Substitutions in a minibinder against a Methylohalomonas lacus nitroreductase

The target was a nitroreductase from Methylohalomonas lacus, and the binder was a helical miniprotein of 92 residues. All structures and binding outcomes here were computed from modelled interfaces rather than measured.

Target sequence: MTDSLEATITGRRTIHNFRPEPVPDELLIAGLQVACWAPNHRMNEPWHFYLPGPQTREAICQLNARQLAETKGDAAAAKKLERWRSMPGWLVVTAERAVDPVRDQENYAACCCLIQNLALYLWEAGVGLKWSTGEVVRDPRFMELLGSDLASEQVVGLFWYGYPDEVPEMSKRPASESLTRLP

Starting binder: GVQDLIKYIEENFSLETQIKILVELLKAVRKAMEEVKKYAKEKGLPSDELVQRVFKSLAKALRALYQQLRKVMLAKGESVEAVAEVVSEIKQ

Backbone model:
Amino acid sequence: MTDSLEATITGRRTIHNFRPEPVPDELLIAGLQVACWAPNHRMNEPWHFYLPGPQTREAICQLNARQLAETKGDAAAAKKLERWRSMPGWLVVTAERAVDPVRDQENYAACCCLIQNLALYLWEAGVGLKWSTGEVVRDPRFMELLGSDLASEQVVGLFWYGYPDEVPEMSKRPASESLTRLP
Amino acid sequence: GVQDLIKYIEENFSLETQIKILVELLKAVRKAMEEVKKYAKEKGLPSDELVQRVFKSLAKALRALYQQLRKVMLAKGESVEAVAEVVSEIKQ
Repeated sequence: MTDSLEATITGRRTIHNFRPEPVPDELLIAGLQVACWAPNHRMNEPWHFYLPGPQTREAICQLNARQLAETKGDAAAAKKLERWRSMPGWLVVTAERAVDPVRDQENYAACCCLIQNLALYLWEAGVGLKWSTGEVVRDPRFMELLGSDLASEQVVGLFWYGYPDEVPEMSKRPASESLTRLP
Repeated sequence: GVQDLIKYIEENFSLETQIKILVELLKAVRKAMEEVKKYAKEKGLPSDELVQRVFKSLAKALRALYQQLRKVMLAKGESVEAVAEVVSEIKQ
């Protein structure tokens, strides 16, 4: 891995399979400190972080599995339960709610910028990050398990982090294919 | 501020009494946040800076009180699920 900014940005991958070794908390916290330099409107720093411990992780795993059992059956639920239990590092990021819906959207966007900063920082330290696709993060019970309230926060995402077991290859279409010039 | 209040409660009450106090404070702050939102909507003031600052202050207090409630309940030996049930009741 080169140290250049471009090489880091183009080399970073979403990691789906992690080695079991834990990432030191100090590295994650250092990454979060750097990631907080993300742009944010009115310098409001709208992000909040939760590091679920074993009890909270298990409760989230069970909530997700129960939802999947209802929609995709017990076999799929059991498979997902073991998959989520195996994830080495857990991070939840939330964005402050505002009265103004425009600010809600801006707060969410600021947190997304933070997450990309974190992903790049962790990648330079040999740590991958995955933004979970689990529907459970939209269930009000998810925030209740964190001991928090959707009145004040909105979930940006559940993330897993760890040392990569496999680094997938990736290609991108030219940015020009999404470019429109206006008069 | 709310951190001073939290410290006072923590130093002066049993775990059971702390939970009761925190639940009532959380209900009150949550209600105040809903009233601020209702006021902003009725007056067409969602972007007003004073309204935003009041709401943000209440939200910050709400989050701090929830974190403390969780801490106290876990210290009393309650499960994460029991905390979630109490949080759910506060939202009624």

The site on the target included a loop from R97 to D100, flanked by E96 and R103, and a helix ending at L146 that ran into a loop from G147 to S152. Target residues N44, H48 and T56 also lay in the site. The binder faced this surface with helices 2, 3 and 4. Each trial was compared with the best design so far, called the incumbent. Substitutions always refer to the binder, and target residues are identified as such.

Trial 1. The starting design received A40L, L62M and S88D. A40 in helix 2 had grazed target V99, L62 in helix 3 had rested against target D149, and S88 in helix 4 had scarcely reached target E144. Predicted affinity was lower, and the starting design remained the incumbent. L40 packed against target V99 and M62 extended to target S152, but D88 placed a carboxylate beside target E144. Repulsion between the acids may have outweighed the added packing, and binder V51 also lost its contact with target V99.

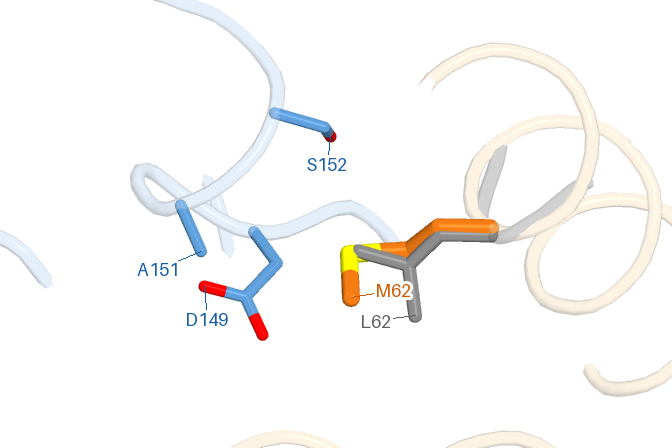
L62M near target D149, A151 and S152, with the old side chain in gray, the new one in orange and target residues in blue. In every panel, a dashed line is a polar contact in that particular model; the text goes by what most predictions agree on, which may be fewer bonds.

Trial 2. R30K and E34D in helix 2 were combined with V87K in helix 4. R30 had both packed and formed a salt bridge with target D149, E34 had brushed target A151, and V87 had lain against target E144 and G147. The set was predicted to diminish binding sharply. K30 kept the salt bridge without the packing, and D34 made no lasting contact. K87 hydrogen-bonded to the backbone of target S148 but left G147. The lost close packing may have mattered more than the new polar contacts.

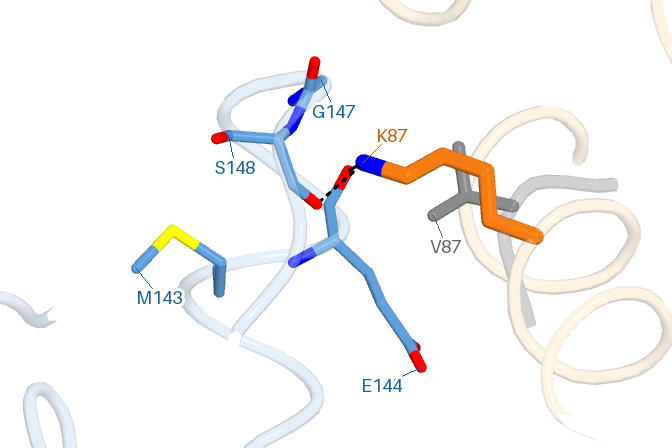
V87K beside target M143, E144, G147 and S148.

Trial 3. R30N replaced the arginine paired with target D149, and V80A shortened a helix 4 residue that had leaned on target Q55 and T56. These substitutions were expected to hurt considerably. N30, short and neutral, only skimmed target D149 and A151. A80 still touched target Q55, with a backbone hydrogen bond, but no longer reached T56. Loss of the salt bridge was a plausible cause, although the smaller side chain at position 80 could have contributed.

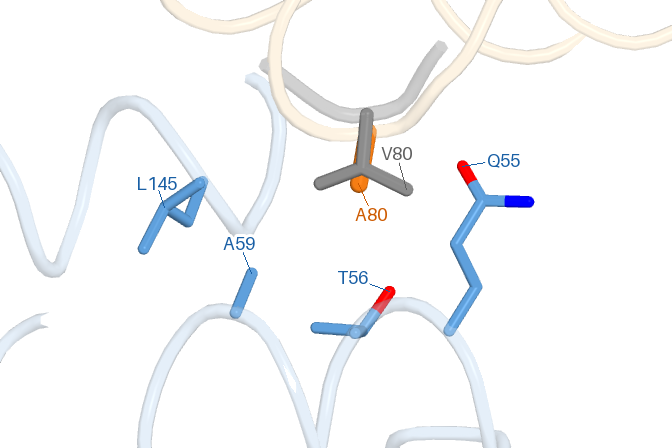
V80A with target Q55, T56, A59 and L145.

Trial 4. The substitutions were F55Y, L62E and E81Q. F55 in helix 3 had covered target A98 and V99, L62 had touched target D149, and E81 in helix 4 had made only glancing contact with target A59. Modelled affinity fell. Y55 preserved the ring's contacts, Q81 touched little, and E62 hydrogen-bonded to target A151 and S152. However, the salt bridges from binder R30 to target D149 and from binder E49 to target R103 disappeared. An extra acid near target D149 may have disturbed the pairing there.

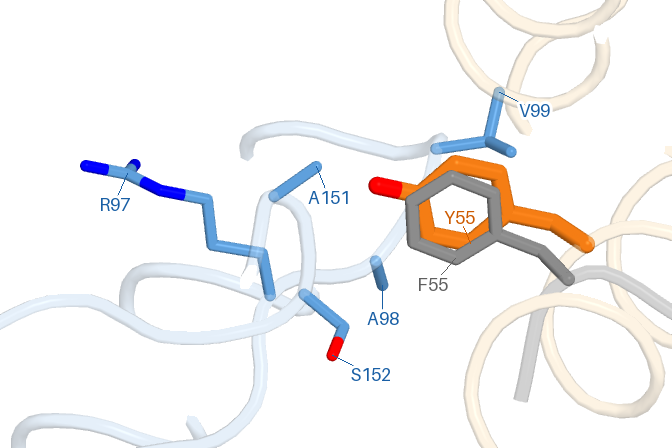
F55Y alongside target R97, A98, V99, A151 and S152.

Trial 5. A84N and S88R were made together in helix 4. A84 had sat against target E144 and L145, while S88 had been at the edge of E144's reach. Predicted affinity was much lower. R88 formed a salt bridge with target E144, but N84 hardly touched the target and binder V87 lost its packing on target E144 and G147. The larger, polar asparagine may have fitted poorly where alanine had let the helices approach closely, and the new charge pair was not enough to compensate.

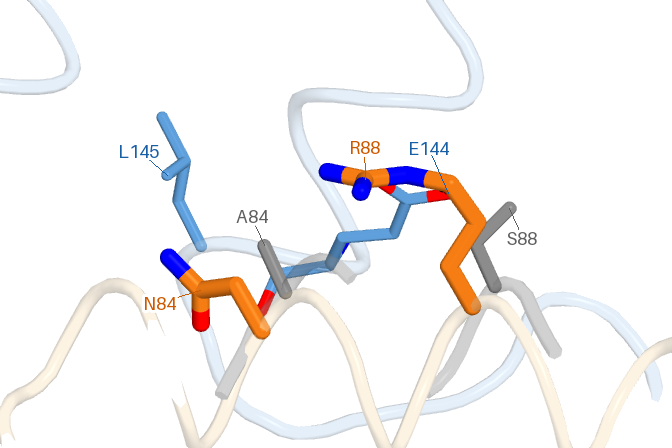
A84N and S88R opposite target E144 and L145.

Trial 6. K56R and A59L altered helix 3, where K56 had formed a salt bridge with target E96 and binder A59 had lightly touched target S152. The pair was predicted to diminish binding greatly, and the starting design was kept. The binder could not be placed on the target with confidence, so there were no reliable contacts to explain the result. One possibility was that a bulky, nonpolar leucine did not suit the polar surroundings of target S152.

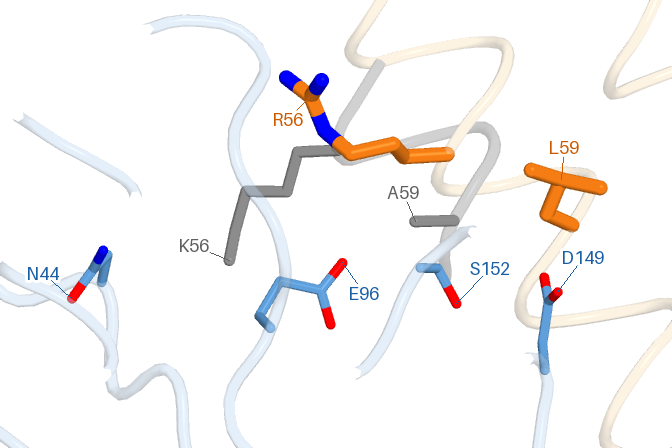
K56R and A59L near target N44, E96, D149 and S152.

Trial 7. R30Y, E49D and Y66R were introduced. R30 had paired with target D149, and E49 in helix 3 had formed salt bridges with target R42 and R103. Y66, in the same helix, had lain along target G147 to D149 and hydrogen-bonded to D149. The combination was expected to hurt badly. Y30 offered target D149 a neutral hydrogen bond, and the shorter D49 reached only target R42. R66 gained salt bridges with target E144 and D149, but binder A84 lost target L145 and binder V87 lost target G147. Moving the positive charge from position 30 to 66 apparently could not replace the original arrangement.

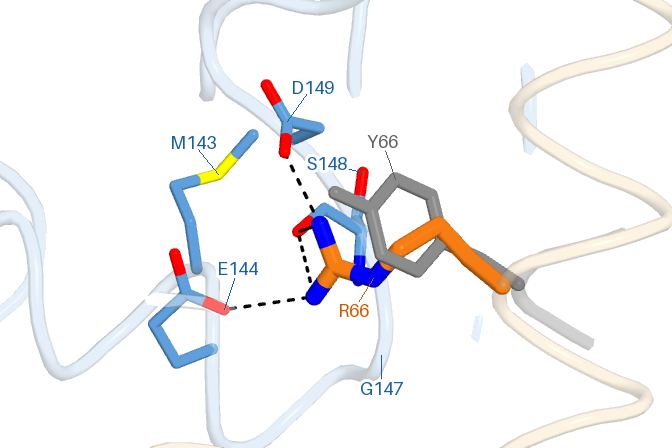
Y66R among target M143, E144, G147, S148 and D149.

Trial 8. K56R was paired with A59N, again replacing the lysine bridged to target E96 and the alanine near target S152. This pair was predicted to boost binding, and the variant became the incumbent, carrying both substitutions forward. R56 kept the salt bridge to target E96 and added packing and a backbone hydrogen bond at target N44. N59 hydrogen-bonded to the backbone of target R97 and to both the backbone and side chain of target S152. Only position 59 differed from trial 6, so asparagine was clearly preferred to leucine there, probably because its amide could link the two target loops. How much R56 added was not isolated.

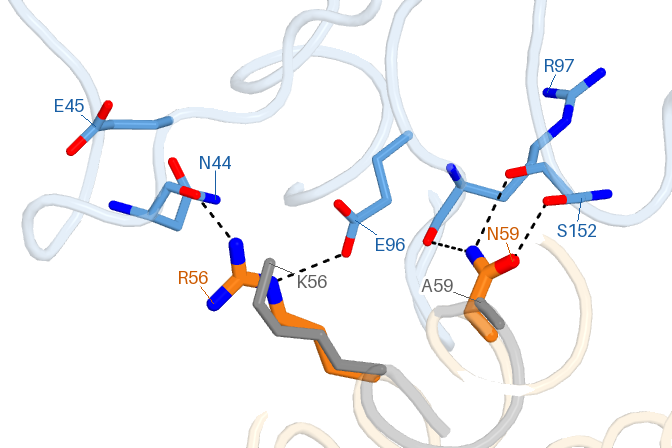
K56R and A59N with target N44, E45, E96, R97 and S152.

Trial 9. F55L and K91R were applied to the new incumbent. F55 had spanned target R97, A98 and V99, and K91 in helix 4 had formed a salt bridge with target E144 while touching D149. Computed affinity dropped steeply. R91 reproduced the lysine's contacts, whereas L55 barely reached target V99, and binder N59 lost its backbone hydrogen bonds to target R97 and S152. This pointed to the missing aromatic ring, whose broad face may have helped seat helix 3.

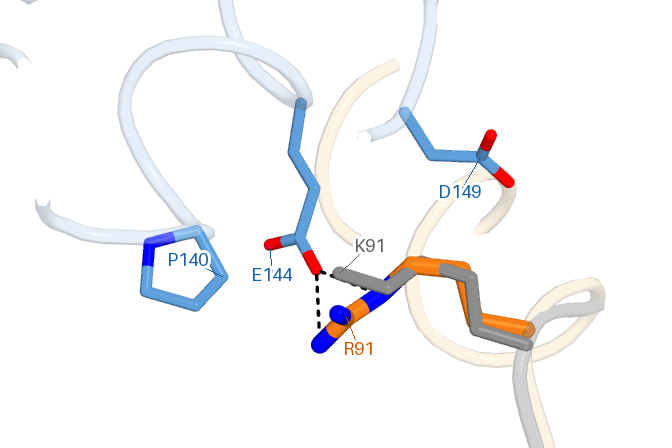
K91R near target P140, E144 and D149.

Trial 10. M33R, S47K and F55Y came together. M33 in helix 2 had grazed target A151, S47 in a loop had grazed target D100, and F55 had covered target R97 to V99. The substitutions were expected to hurt. R33 hydrogen-bonded to the backbone of target A151, K47 paired with target D100, and Y55 kept target A98 and V99. Meanwhile binder R56 lost its salt bridge to target E96, and binder N59 turned from target S152 toward E96. The peripheral gains may have come at the cost of the central network.

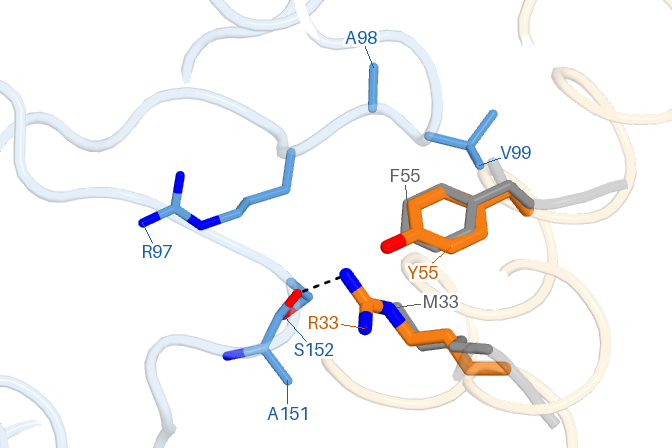
F55Y and M33R beside target R97, A98, V99, A151 and S152.

Trial 11. F55Y was combined with K91T, changing the ring over target R97 to V99 and the lysine paired with target E144. Predicted affinity was essentially unchanged, and the incumbent stayed. Y55 packed against target A98 and V99, while T91 touched target D149 and gave up the salt bridge. Unless their effects cancelled, both were tolerated, suggesting that this salt bridge was dispensable and that tyrosine alone did not explain trials 4 and 10.

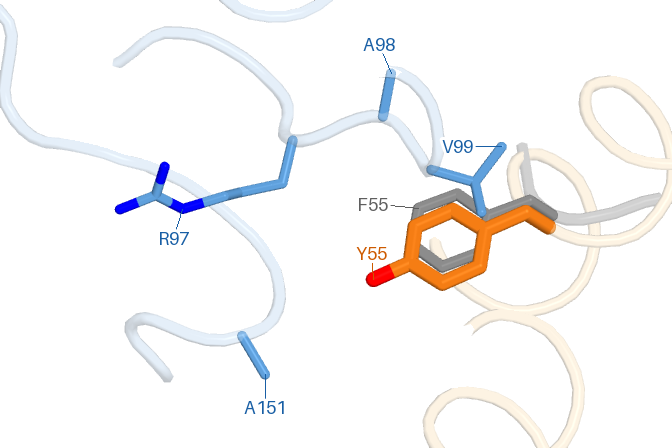
F55Y next to target R97, A98, V99 and A151.

Trial 12. V87I, S88H and K91T all fell in helix 4. V87 had packed against target E144 and G147, S88 had barely met E144, and K91 had bridged to E144 and touched D149. Predicted affinity was higher, and all three substitutions passed into a new incumbent. I87 retained the valine's contacts with a larger hydrophobic side chain, H88 packed and hydrogen-bonded with target E144, and T91 stayed on target D149. Since K91T had appeared in the neutral trial 11, the gain probably came from I87, H88 or both.

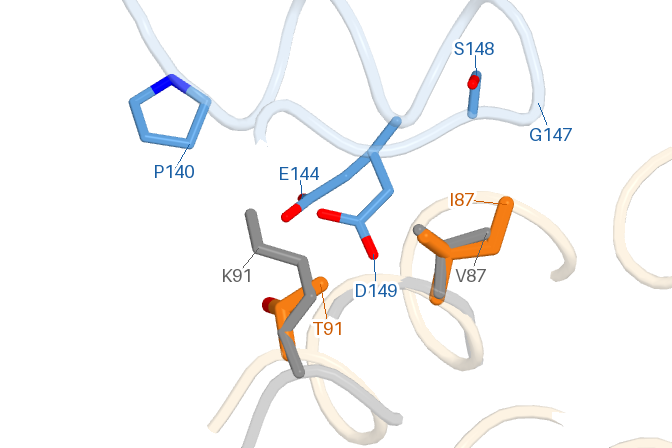
V87I and K91T with target P140, E144, G147, S148 and D149.

Trial 13. Q52E and F55Y were made in helix 3. Q52 had touched target V99 and R103 and hydrogen-bonded to D100, and F55 had rested on target R97 to V99. The pair was expected neither to help nor to hurt. E52 gained a salt bridge with target R103 but brought its charge close to target D100, so attraction and repulsion may have balanced. Y55 added a hydrogen bond to the backbone of target A151 while losing R97. Neither substitution was kept.

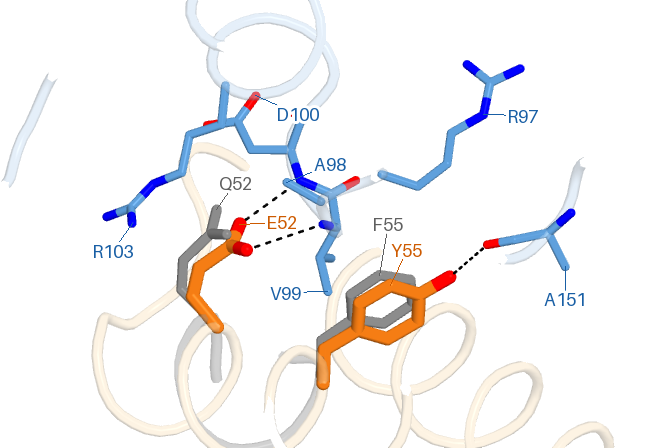
Q52E and F55Y near target R97, A98, V99, D100, R103 and A151.

Trial 14. V36L enlarged a helix 2 residue that had brushed target V99, and E49Q neutralized the glutamate paired with target R103. Modelled affinity held about level, leaving the incumbent in place. L36 remained marginal, Q49 made no persistent contact, and binder Q52 moved its hydrogen bond from target D100 to R103. The salt bridge at position 49 seemed to contribute little, or else Q52 made up for it.

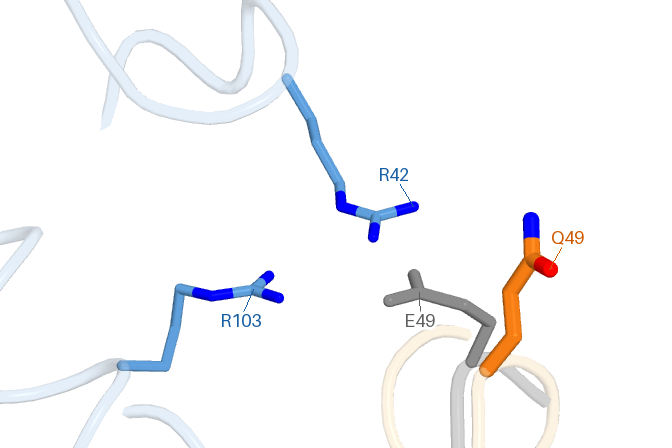
E49Q opposite target R42 and R103.

Trial 15. P46H and E81Y replaced a loop proline that had touched target D100 and a glutamate that had scarcely reached target A59. No clear change in binding was predicted, and neither was retained. H46 spread across target V99 to P101, and Y81 packed against target A59 and L145. Binder L62 and T91, however, lost contact with target S152 and D149, respectively, which may have offset the extra packing at the edges.

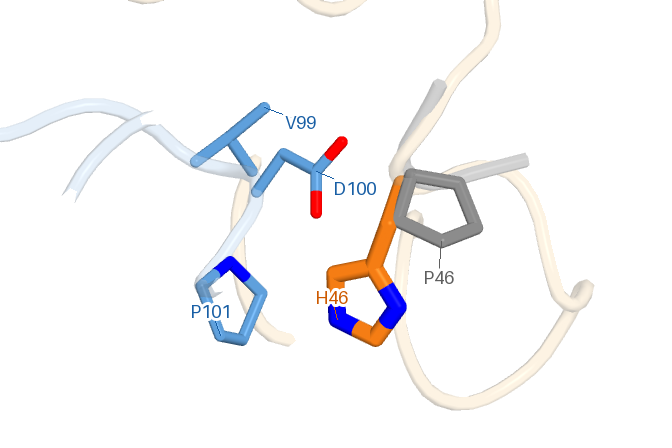
P46H alongside target V99, D100 and P101.

Trial 16. R30L, M33L and Y66W were introduced. R30 had bridged to target D149 and touched A151, M33 had grazed target A151, and Y66 had packed against target S148 and D149, hydrogen-bonding to the latter. The set was predicted to diminish binding severely and was dropped. W66 preserved the tyrosine's contacts, but L30 hardly reached target D149, L33 had no stable contact, and binder N59 lost a hydrogen bond to target S152. Every variant lacking R30 had fared much worse, which implicated that arginine, although it was never replaced alone.

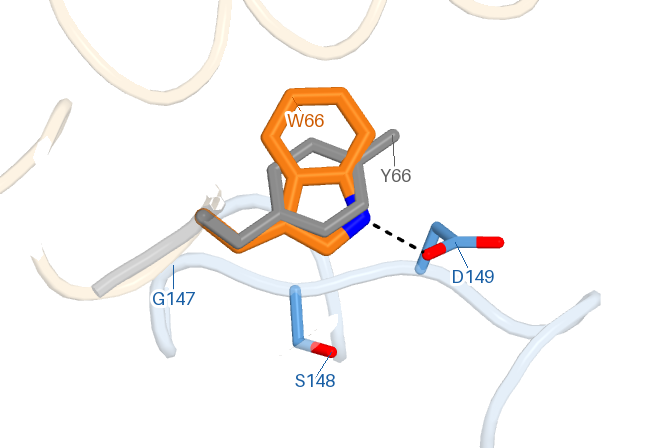
Y66W beside target G147, S148 and D149.

The best design overall came from trial 12 and carried K56R, A59N, V87I, S88H and K91T. Its predicted affinity was far higher than that of the starting design, and its interface was modelled with confidence.

Final binder: GVQDLIKYIEENFSLETQIKILVELLKAVRKAMEEVKKYAKEKGLPSDELVQRVFRSLNKALRALYQQLRKVMLAKGESVEAVAEVIHEITQ

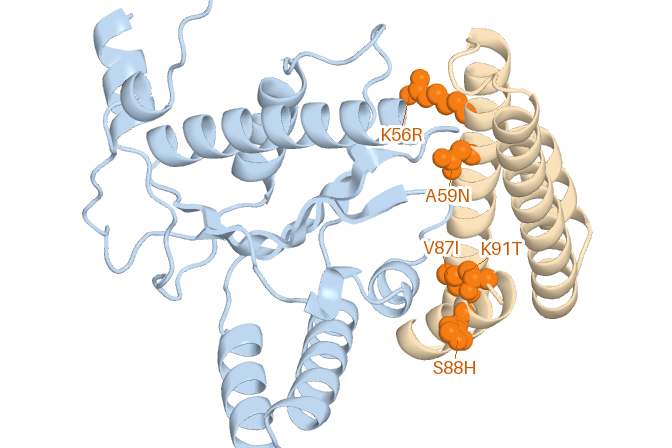
The whole final complex, with the target in pale blue, the binder in pale orange and side chains that differ from the start as orange spheres.

The predictions favored a binder that held both target loops. On helix 3, they favored an aromatic ring at position 55 over target A98 and V99, arginine at 56 reaching target E96 and N44, and asparagine at 59 linking target R97 and S152. Target D149 appeared best served by binder R30, supported by Y66. On helix 4, the preferred combination was a small alanine at 84, a branched hydrophobic residue at 87 against target E144 and G147, and histidine at 88 hydrogen-bonded to target E144. The salt bridges from binder positions 49 and 91 seemed optional.

The predictions disfavored leucine at binder position 59 and, with less certainty because substitutions came in groups, replacing R30, losing the ring at 55, putting larger polar residues at 84 or 87, and placing acids at 62 or 88 near the target's own acids. Added salt bridges or peripheral packing brought no predicted gain when existing close contacts were lost along the way.